# Lecture notes: designing a minibinder against a Roadblock/LAMTOR2 domain protein

The target was a Roadblock/LAMTOR2 domain-containing protein from the Terrabacteria group. The site combined a strand near the chain's start, whose backbone could pair with another strand, with nonpolar residues such as Met1, Val4, Phe36 and Ile38. Scattered among these were acidic residues: Asp5, Asp34, Glu39, Asp49 and Asp94. A binder therefore had to cover greasy patches, satisfy exposed backbone groups and answer negative charge, all on one face.

Structures and outcomes alike came from a computer model's reading of the interface; nothing here was measured at the bench.

Target sequence: MQTVDTATAGGLRGILDGLLRIDGVTAAMVVGRDGFVIEAVSADGIDGDSVGAIAASSLGTSEEMGTELHLGQLGSVLIEFDQGPVAVSPAGPDAVLAVVGNQNVNLGRLRIEMRKIRTAVANQL

The binder was a 94-residue minibinder. The model did not settle on a trustworthy placement for the starting design, so its contacts could not be listed. Each trial changed the best design so far, called the reference.

Starting binder sequence: GKKVYVGVSFRDADSKSKKEKKRLRRVASLLRIQLRRNLLKLPYEKKSKNIYSALLEIKTDGESFVFVITKDAKKGTYSATSKNPDVDVDLRVQ

Co-folded model of the target and the binder:
Amino acid sequence: MQTVDTATAGGLRGILDGLLRIDGVTAAMVVGRDGFVIEAVSADGIDGDSVGAIAASSLGTSEEMGTELHLGQLGSVLIEFDQGPVAVSPAGPDAVLAVVGNQNVNLGRLRIEMRKIRTAVANQL
Amino acid sequence: GKKVYVGVSFRDADSKSKKEKKRLRRVASLLRIQLRRNLLKLPYEKKSKNIYSALLEIKTDGESFVFVITKDAKKGTYSATSKNPDVDVDLRVQ
Repeated sequence: MQTVDTATAGGLRGILDGLLRIDGVTAAMVVGRDGFVIEAVSADGIDGDSVGAIAASSLGTSEEMGTELHLGQLGSVLIEFDQGPVAVSPAGPDAVLAVVGNQNVNLGRLRIEMRKIRTAVANQL
Repeated sequence: GKKVYVGVSFRDADSKSKKEKKRLRRVASLLRIQLRRNLLKLPYEKKSKNIYSALLEIKTDGESFVFVITKDAKKGTYSATSKNPDVDVDLRVQ
């Protein structure tokens, strides 16, 4: 019998908790391409369900733009708001990694750390 | 490539809480991902002449959902059912 379990220390939650330890990161989530949140962590208790769905939709739209412009596979999307950024990337073909930061987050570090872990996220699914 | 459709719902959705429905949507997403990746690699066991089945368990938050994946080797088709009688599952492979 094959088992998928998202609640272990080596599972999705453990990976997302690692992102929360980055200074300025306030939430992180893994979202199915269907728009439903698979796992989420936050420092401030924000409900990620509606944000996750928007993040997955934004990634899909960005992928379509890359296809129309013949730019190849999408690496990531960075959306900068006055109070902080949202970074979104593919995590394998079936999932999306989304990270929310405040004004203190280092964007370069965030991009590097997300790149390091998105394969690990895909492998946990 | 092959397209995998998976639908999962409660048979009596009106009696279910928001939390239960959210959990089922998460389970559906995980099931869809697992079947798209692993449908052909599941540990199928022969049930009858052309019928094979495998079990797939998805655990979240300490709760377990078990699905039976059935392969009809003569027709080349797959189907799925849930061991939870409250849960309805539809698997289609193109």

Trial 1. The substitution was glutamate 57 to lysine, in the binder's third strand. It swapped a negative side chain for a positive one of similar reach; what Glu57 touched was unknown. Predicted affinity decreased relative to the reference, which stayed unchanged. The variant had no dependable placement either, so contacts could not explain the loss. Attraction to an acidic site was evidently not enough to predict this result.

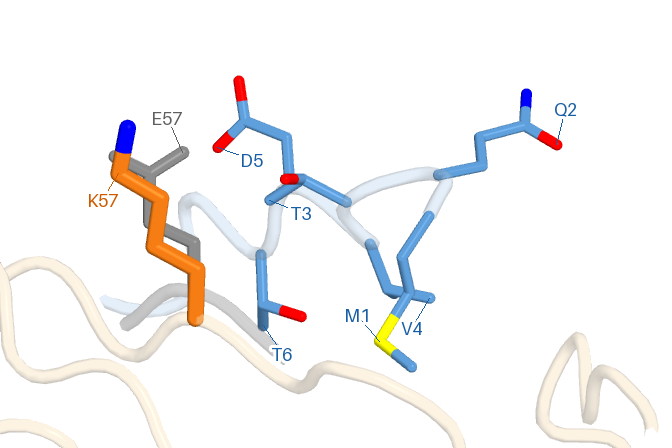
Glutamate 57 to lysine on the binder, old side chain gray and new one orange, with target residues Met1 to Thr6 in blue. The close-ups each come from a single predicted structure, whose polar contacts are dashed; the text follows the consensus of the predictions, so the two can differ.

Trial 2. Three substitutions were made together: serine 29 to alanine and isoleucine 33 to glutamate in the first helix, and lysine 59 to phenylalanine in the third strand. The old contacts were unresolved. For the binder carrying all three, association with the target was predicted to be disfavored relative to the reference, which was kept. No reliable contacts emerged. The set added a negative charge and removed a positive one, which may have suited an acidic site poorly, but the three effects could not be separated.

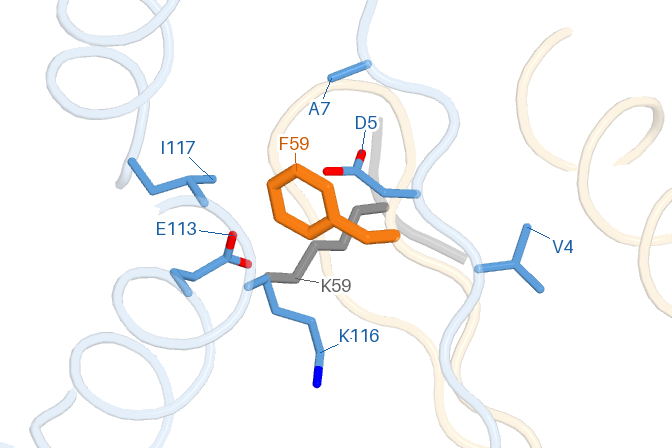
Lysine 59 to phenylalanine, with the old binder laid onto the new pose and target residues including Val4, Asp5 and Lys116 drawn.

Trial 3. Leucine 55 to aspartate replaced a nonpolar side chain in the third strand with a short, charged one. Leu55 had no resolved contacts. Put simply, the substitution was predicted to make this binder stick to the target just as before, and the reference stood. The new residue's surroundings were also unresolved, leaving no structural explanation for the tie.

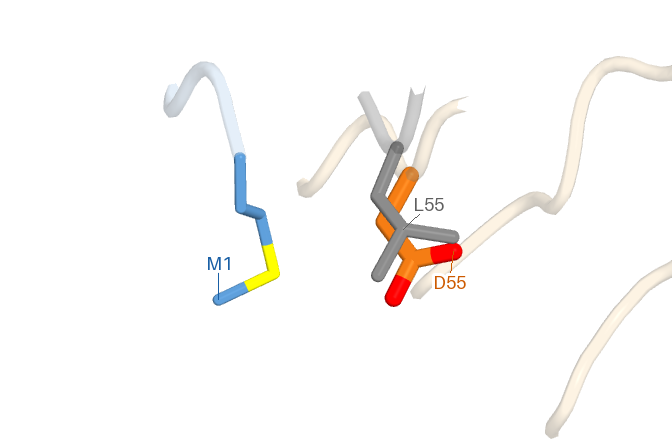
Leucine 55 to aspartate on the binder, with the target's Met1 drawn.

Trial 4. Glutamine 34 to isoleucine, in the first helix, traded a polar side chain for a branched nonpolar one. The role of Gln34 was not yet visible. The predicted effect on binding was to leave it as it was, and the substitution was not carried forward. Without a settled placement, the model gave no contact-based reason.

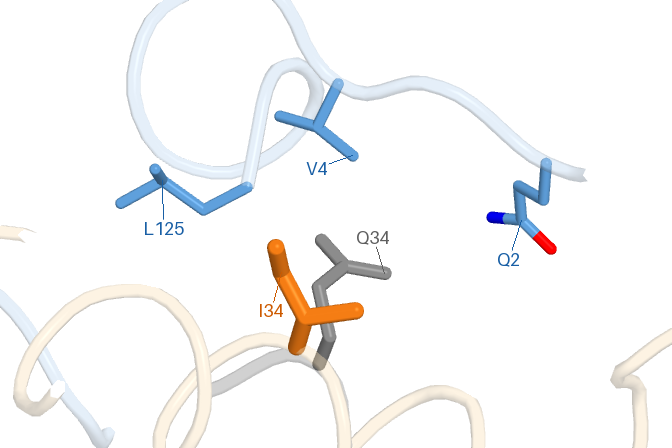
Glutamine 34 to isoleucine on the binder, with target residues Gln2, Val4 and Leu125 drawn.

Trial 5. Two conservative substitutions were paired: isoleucine 33 to leucine in the helix and glutamate 57 to aspartate in the strand. Neither old residue had resolved contacts. What the pair did, basically, was reduce predicted binding, so the reference stayed. The new contacts were unresolved too. Aspartate keeps glutamate's charge but is shorter, so lost reach at position 57 was one possible reason; the change at 33 could have contributed as well.

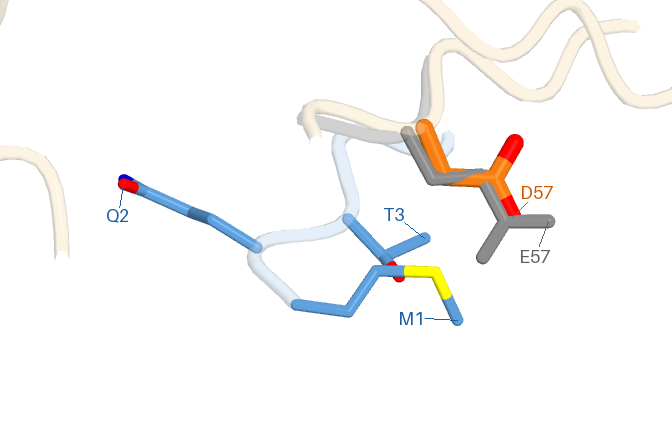
Glutamate 57 to aspartate on the binder, with target residues Met1, Gln2 and Thr3 drawn.

Trial 6. Arginine 25 to histidine in the helix was combined with leucine 55 to glutamate in the strand. Contacts of the old residues were unknown. The effect on predicted binding, judged against the reference, was neutral, and neither substitution was kept. The variant's contacts remained unresolved, so the model could not show whether two opposing effects had cancelled or neither mattered.

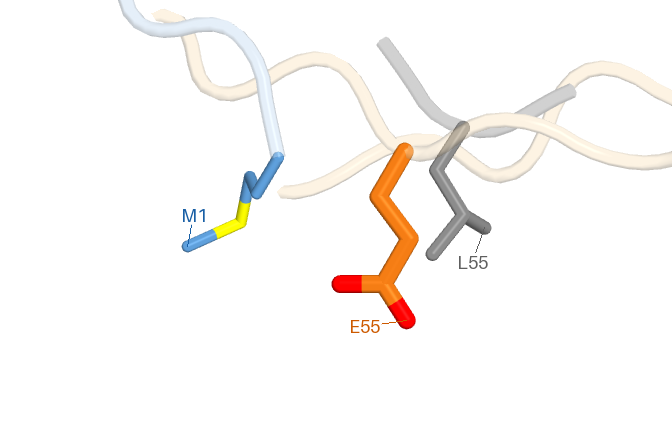
Leucine 55 to glutamate on the binder, with the target's Met1 drawn.

Trial 7. Leucine 55 to lysine was made together with valine 89 to alanine, in the sixth strand. Again, the old residues had no resolved contacts. Predicted affinity increased relative to the reference, and both substitutions were carried forward. The model now gave a confident placement: Lys55 lay against the target's Met1, and its backbone hydrogen-bonded with that of Gln2. Ala89 had no steady contact with the target. Lysine's long, partly nonpolar chain may have suited Met1, though this trial alone could not divide the credit.

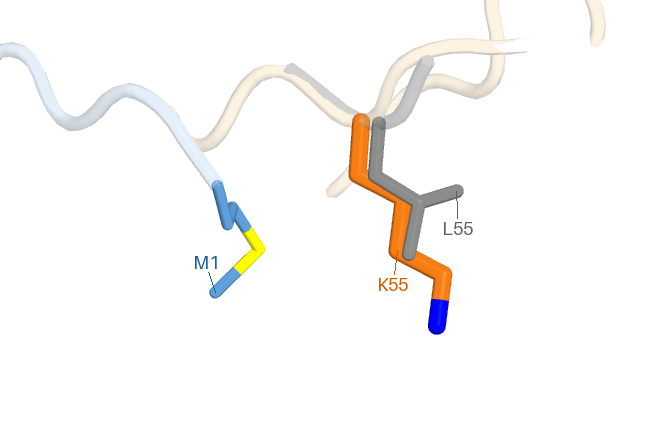
Leucine 55 to lysine on the binder, with the target's Met1 drawn.

Trial 8. Arginine 37 to phenylalanine (helix), proline 43 to isoleucine (loop) and isoleucine 58 to glutamate (third strand) were introduced together. In the reference, the side chain of Arg37 hydrogen-bonded to the backbone of target residues Ala122 and Leu125, while Pro43 and Ile58 only grazed Gln2 and Val4. For the triple variant, association was predicted to be strongly disfavored, and the reference stood. The confident placement was lost. Phenylalanine's side chain cannot replace arginine's hydrogen bonds, a likely part of the loss, but the trial did not isolate it.

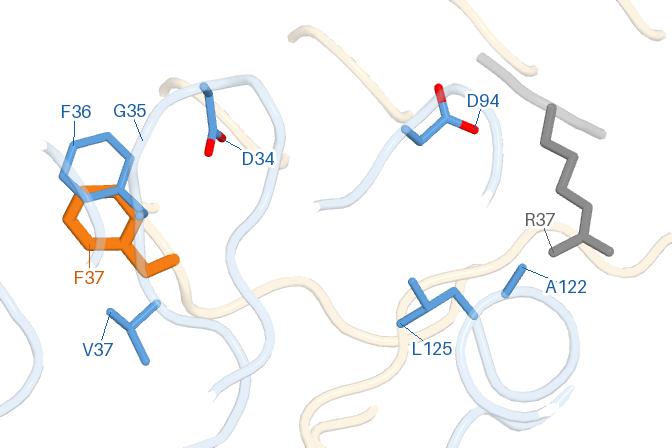
Arginine 37 to phenylalanine, with the variant laid onto the earlier design's pose and target residues including Asp94, Ala122 and Leu125 drawn.

Trial 9. Lysine 55 to glutamate was tested alone. Lys55 had covered Met1 and paired, backbone to backbone, with Gln2. Put simply, the substitution was predicted to make the binder stick to the target less tightly, so lysine was retained. Glu55 had no dependable contacts. The reversal of charge near an acidic target offered a plausible reason, and the single change supported a real contribution from lysine at this position.

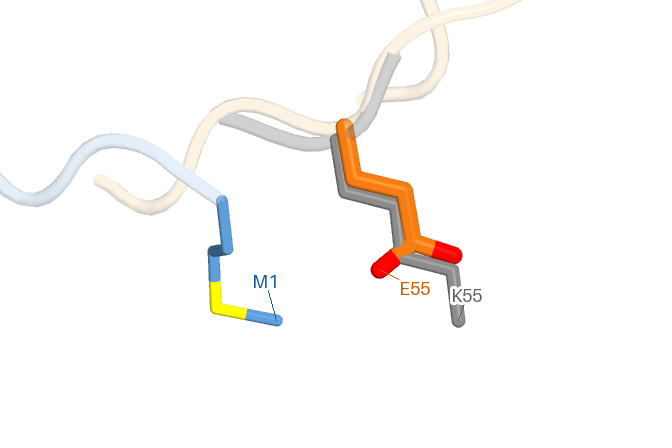
Lysine 55 to glutamate on the binder, with the target's Met1 drawn.

Trial 10. The substitutions were serine 29 to histidine and arginine 37 to tyrosine in the helix, and lysine 59 to arginine in the third strand. Ser29 had hydrogen-bonded to Asp34 and rested on Ile38; Arg37 had held the backbone of Ala122 and Leu125. Lys59 had covered Thr3 and Asp5 while its backbone paired with Val4 and Thr6. The predicted effect was to weaken binding greatly, and none was kept. No reliable placement survived. Losing arginine's positive charge at 37 may have hurt, but the blame could not be assigned.

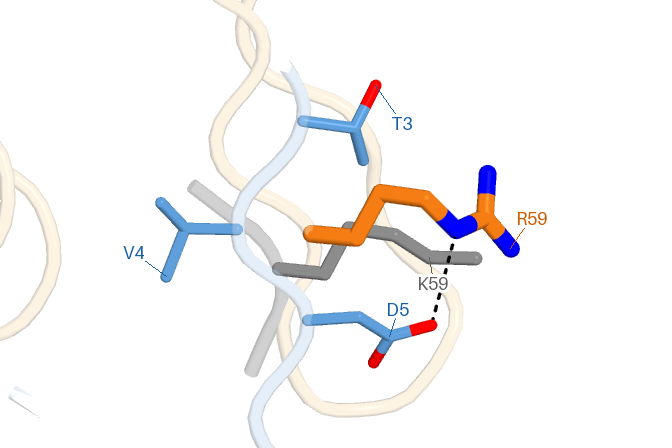
Lysine 59 to arginine on the binder, with target residues Thr3, Val4 and Asp5 drawn.

Trial 11. Arginine 26 to lysine was a single, charge-preserving change in the helix. Arg26 had rested on Ile38, hydrogen-bonded through its side chain to that residue's backbone, and formed a salt bridge with Glu39. It also sat near the target's like-charged Arg13. What the substitution did, basically, was reduce predicted binding, and arginine stayed. Yet Lys26 kept all the favorable contacts and was no longer listed close to Arg13. The contacts therefore did not explain the loss.

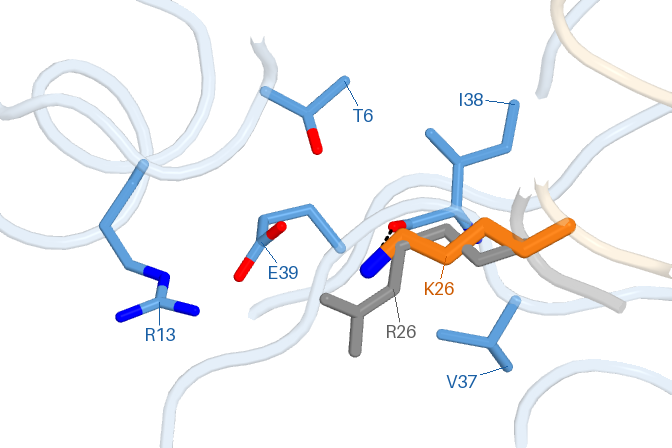
Arginine 26 to lysine on the binder, with target residues including Arg13, Ile38 and Glu39 drawn.

Trial 12. Arginine 26 to glutamate reversed the charge at the same position, putting the Ile38 and Glu39 contacts just described at stake. The effect on predicted binding, judged against the reference, was neutral, and the reference was unchanged. Glu26 rested on Ala9 and Ile38 but sat near the like-charged Glu39. Elsewhere, the binder's Leu30 moved from Thr6 to Ala7, Gln34 gained contact and a hydrogen bond with Thr6, and Asp61 lost a salt bridge with Arg13. Gains and losses may have roughly balanced.

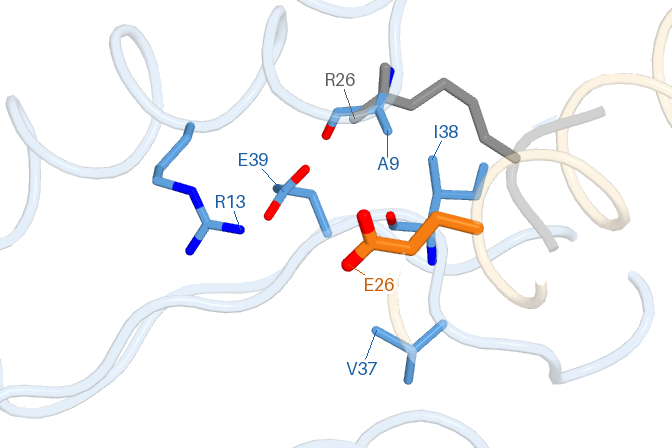
Arginine 26 to glutamate, with the old binder laid onto the new pose and target residues including Ala9, Arg13 and Glu39 drawn.

Trial 13. Arginine 26 to isoleucine was paired with leucine 42 to methionine, in a loop. Arg26 had its contacts with Ile38 and Glu39; Leu42 made only slight contact with Gln2. Predicted affinity decreased relative to the reference, which was retained. The variant had no trustworthy placement. Isoleucine offers a nonpolar surface but no polar group to replace arginine's interactions, one possible reason, with methionine's share unknown.

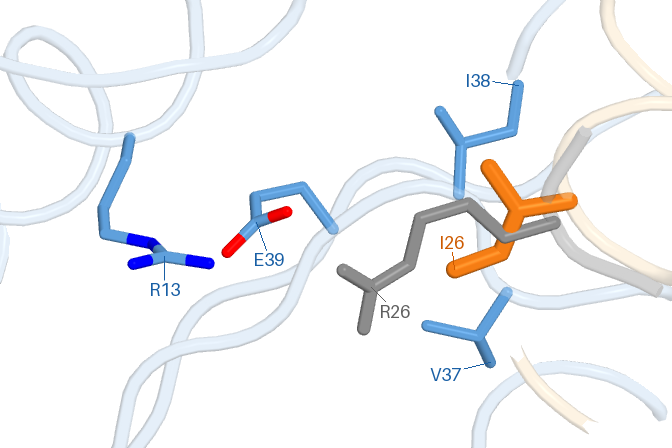
Arginine 26 to isoleucine on the binder, with target residues Arg13, Val37, Ile38 and Glu39 drawn.

Trial 14. Glutamine 34 to isoleucine was combined with glutamate 57 to glutamine. Gln34 had hydrogen-bonded to Gln2 and to the backbone of Leu125 while resting on Val4. Glu57 had covered Met1 and Thr3, hydrogen-bonded to Thr3, and paired through its backbone with Gln2 and Val4. For this pair, association was predicted to be disfavored relative to the reference, which stood. New contacts were unresolved. Isoleucine's side chain could not make the hydrogen bonds of Gln34, a plausible but unisolated cause.

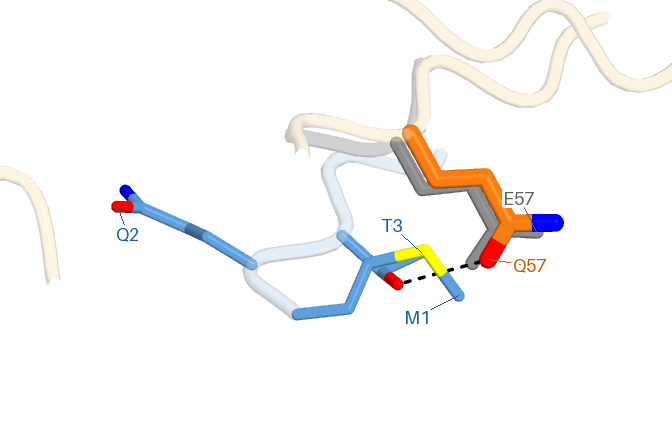
Glutamate 57 to glutamine on the binder, with target residues Met1, Gln2 and Thr3 drawn.

Trial 15. Lysine 22 to arginine, in the helix, accompanied glutamate 57 to alanine. Lys22 only skirted Asp47 and Asp49, whereas Glu57 had the fuller set of strand contacts described above. Put simply, the pair was predicted to make the binder stick less tightly, and neither change was kept. The placement became unreliable. Alanine is too small to replace glutamate's reach and cannot hydrogen-bond through its side chain, so it was the likelier source of trouble, though not a proven one.

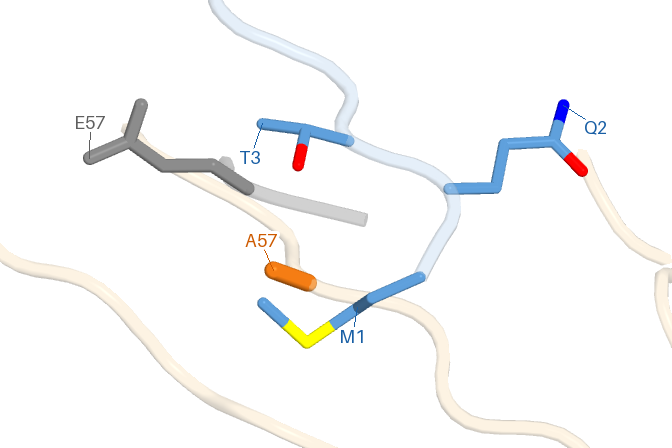
Glutamate 57 to alanine on the binder, with target residues Met1, Gln2 and Thr3 drawn.

Trial 16. Glutamine 34 to lysine was made alone. The old side chain had touched Val4 and hydrogen-bonded to Gln2 and the backbone of Leu125. The predicted effect was to strengthen binding, and lysine was carried forward. Lys34 lay against Val4 and Thr6 and kept the bond to Leu125, but lost the one to Gln2. Leu30, Leu42 and Leu56 gained contacts with Ala7, Gln2 and Val4, respectively; Arg25 lost Phe36, and Arg26 lost its bond to Ile38's backbone. Lysine's longer chain may have allowed the broader coverage.

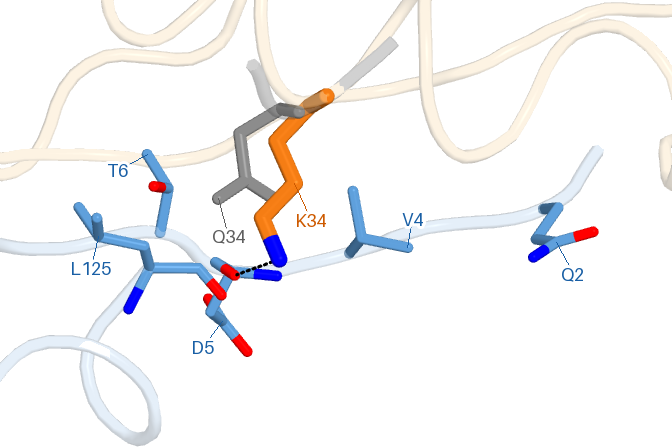
Glutamine 34 to lysine on the binder, with target residues Gln2, Val4, Asp5, Thr6 and Leu125 drawn.

Trial 17. Serine 15 to alanine, in a loop, joined glutamate 57 to glutamine and lysine 59 to arginine. Ser15 had no steady target contact. Glu57 had its Met1 and Thr3 contacts and backbone pairing; Lys59 covered Thr3 and paired through its backbone with Val4 and Thr6. What the trio did, basically, was boost predicted binding, and all three were carried forward. Gln57 preserved every listed contact, while Arg59 added a salt bridge with Asp5. Arg25 also regained Phe36. The new charge pairing was a plausible contributor, but the credit remained shared.

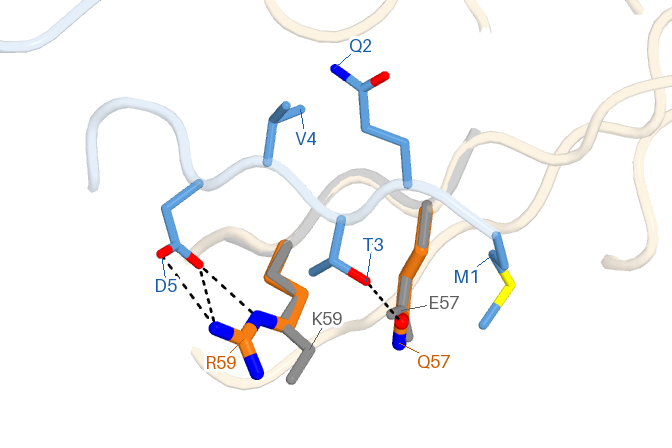
Glutamate 57 to glutamine and lysine 59 to arginine on the binder, with target residues Met1 to Asp5 drawn.

Trial 18. Arginine 26 to aspartate was paired with lysine 55 to arginine. In the current reference, Arg26 rested on Ala9 and Ile38, while Lys55 covered Met1 and paired through its backbone with Gln2. The effect on predicted binding, judged against the reference, was a large reduction, and neither substitution was kept. The confident placement disappeared. Aspartate is much shorter than arginine and may have covered the nonpolar surface poorly, but the pair left each change's share uncertain.

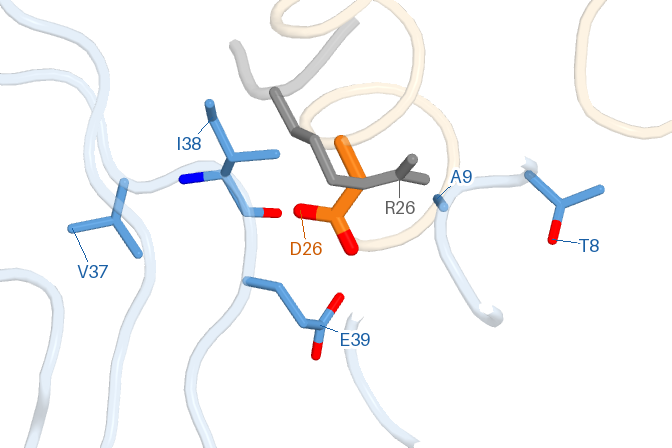
Arginine 26 to aspartate on the binder, with target residues including Ala9, Ile38 and Glu39 drawn.

Trial 19. Isoleucine 58 to valine and arginine 59 to phenylalanine were neighboring changes in the third strand. Ile58 had rested on Val4; Arg59 had covered Thr3, bridged to Asp5, and paired through its backbone with Val4 and Thr6. Predicted affinity decreased greatly relative to the reference, which was retained. Val58 touched Val4 and Thr6, and Phe59 kept the Thr3 contact and backbone pairing. The salt bridge to Asp5 was gone, as expected for an uncharged side chain. That loss may have mattered, although the pair was not separated.

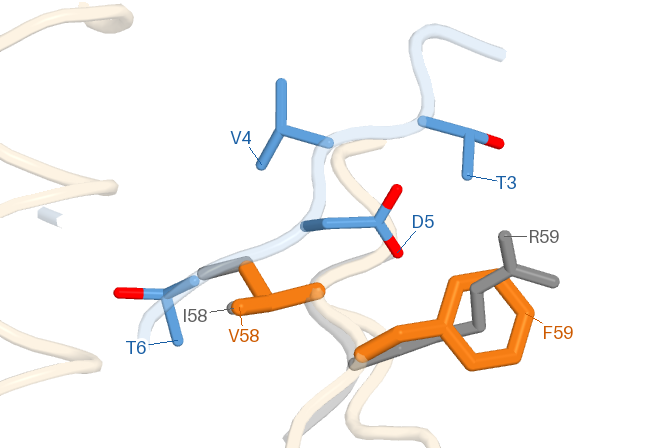
Arginine 59 to phenylalanine and isoleucine 58 to valine on the binder, with target residues Thr3, Val4, Asp5 and Thr6 drawn.

The overall best design was the one from trial 17. It carried alanine 15, lysine 34, lysine 55, glutamine 57, arginine 59 and alanine 89, and its predicted binding was far stronger than that of the starting design.

Best binder sequence: GKKVYVGVSFRDADAKSKKEKKRLRRVASLLRIKLRRNLLKLPYEKKSKNIYSAKLQIRTDGESFVFVITKDAKKGTYSATSKNPDVDADLRVQ

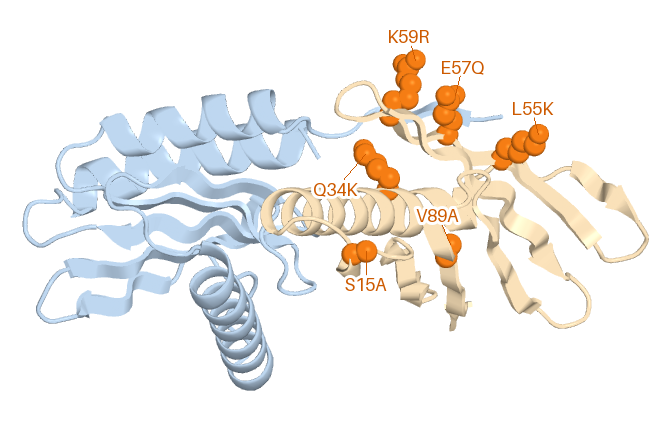
The whole final complex, with the target pale blue, the binder pale orange, and side chains that differ from the start shown as orange spheres.

What did this target want from a binder? The predictions favored a third strand, residues 55 to 59, running beside target residues Met1 to Thr6 with its backbone paired to theirs. At 55, lysine was favored over glutamate in a direct test. At 57, a side chain with reach and hydrogen-bonding ability looked suitable: glutamine belonged to a favored set, while lysine alone and sets containing aspartate or alanine fared worse. At 58, isoleucine covered Val4, and sets with glutamate or valine there lost heavily. At 59, arginine could answer Asp5, but its benefit was never isolated; both sets with phenylalanine fared worse.

The first helix supplied the other half. Lysine at 34 had the clearest support, having improved on glutamine by itself. Arginine 37 reached Asp94 and the backbone of Leu125 in the final model, and both sets that put an aromatic residue there lost heavily. Arginines 25, 32 and 36 faced Asp49, Asp34 and Asp94, while Leu30 covered Thr6, Ala7 and Ile38. Position 26 resisted a simple charge rule: arginine was favored over lysine but tied with glutamate.

In sum, the predictions favored long, positively charged side chains near the acids, nonpolar cover over Val4 and Ile38, and an undisturbed strand pairing. They advised against aromatic replacements at 37 and 59 and shortened side chains at 57, with doubt wherever substitutions had traveled together.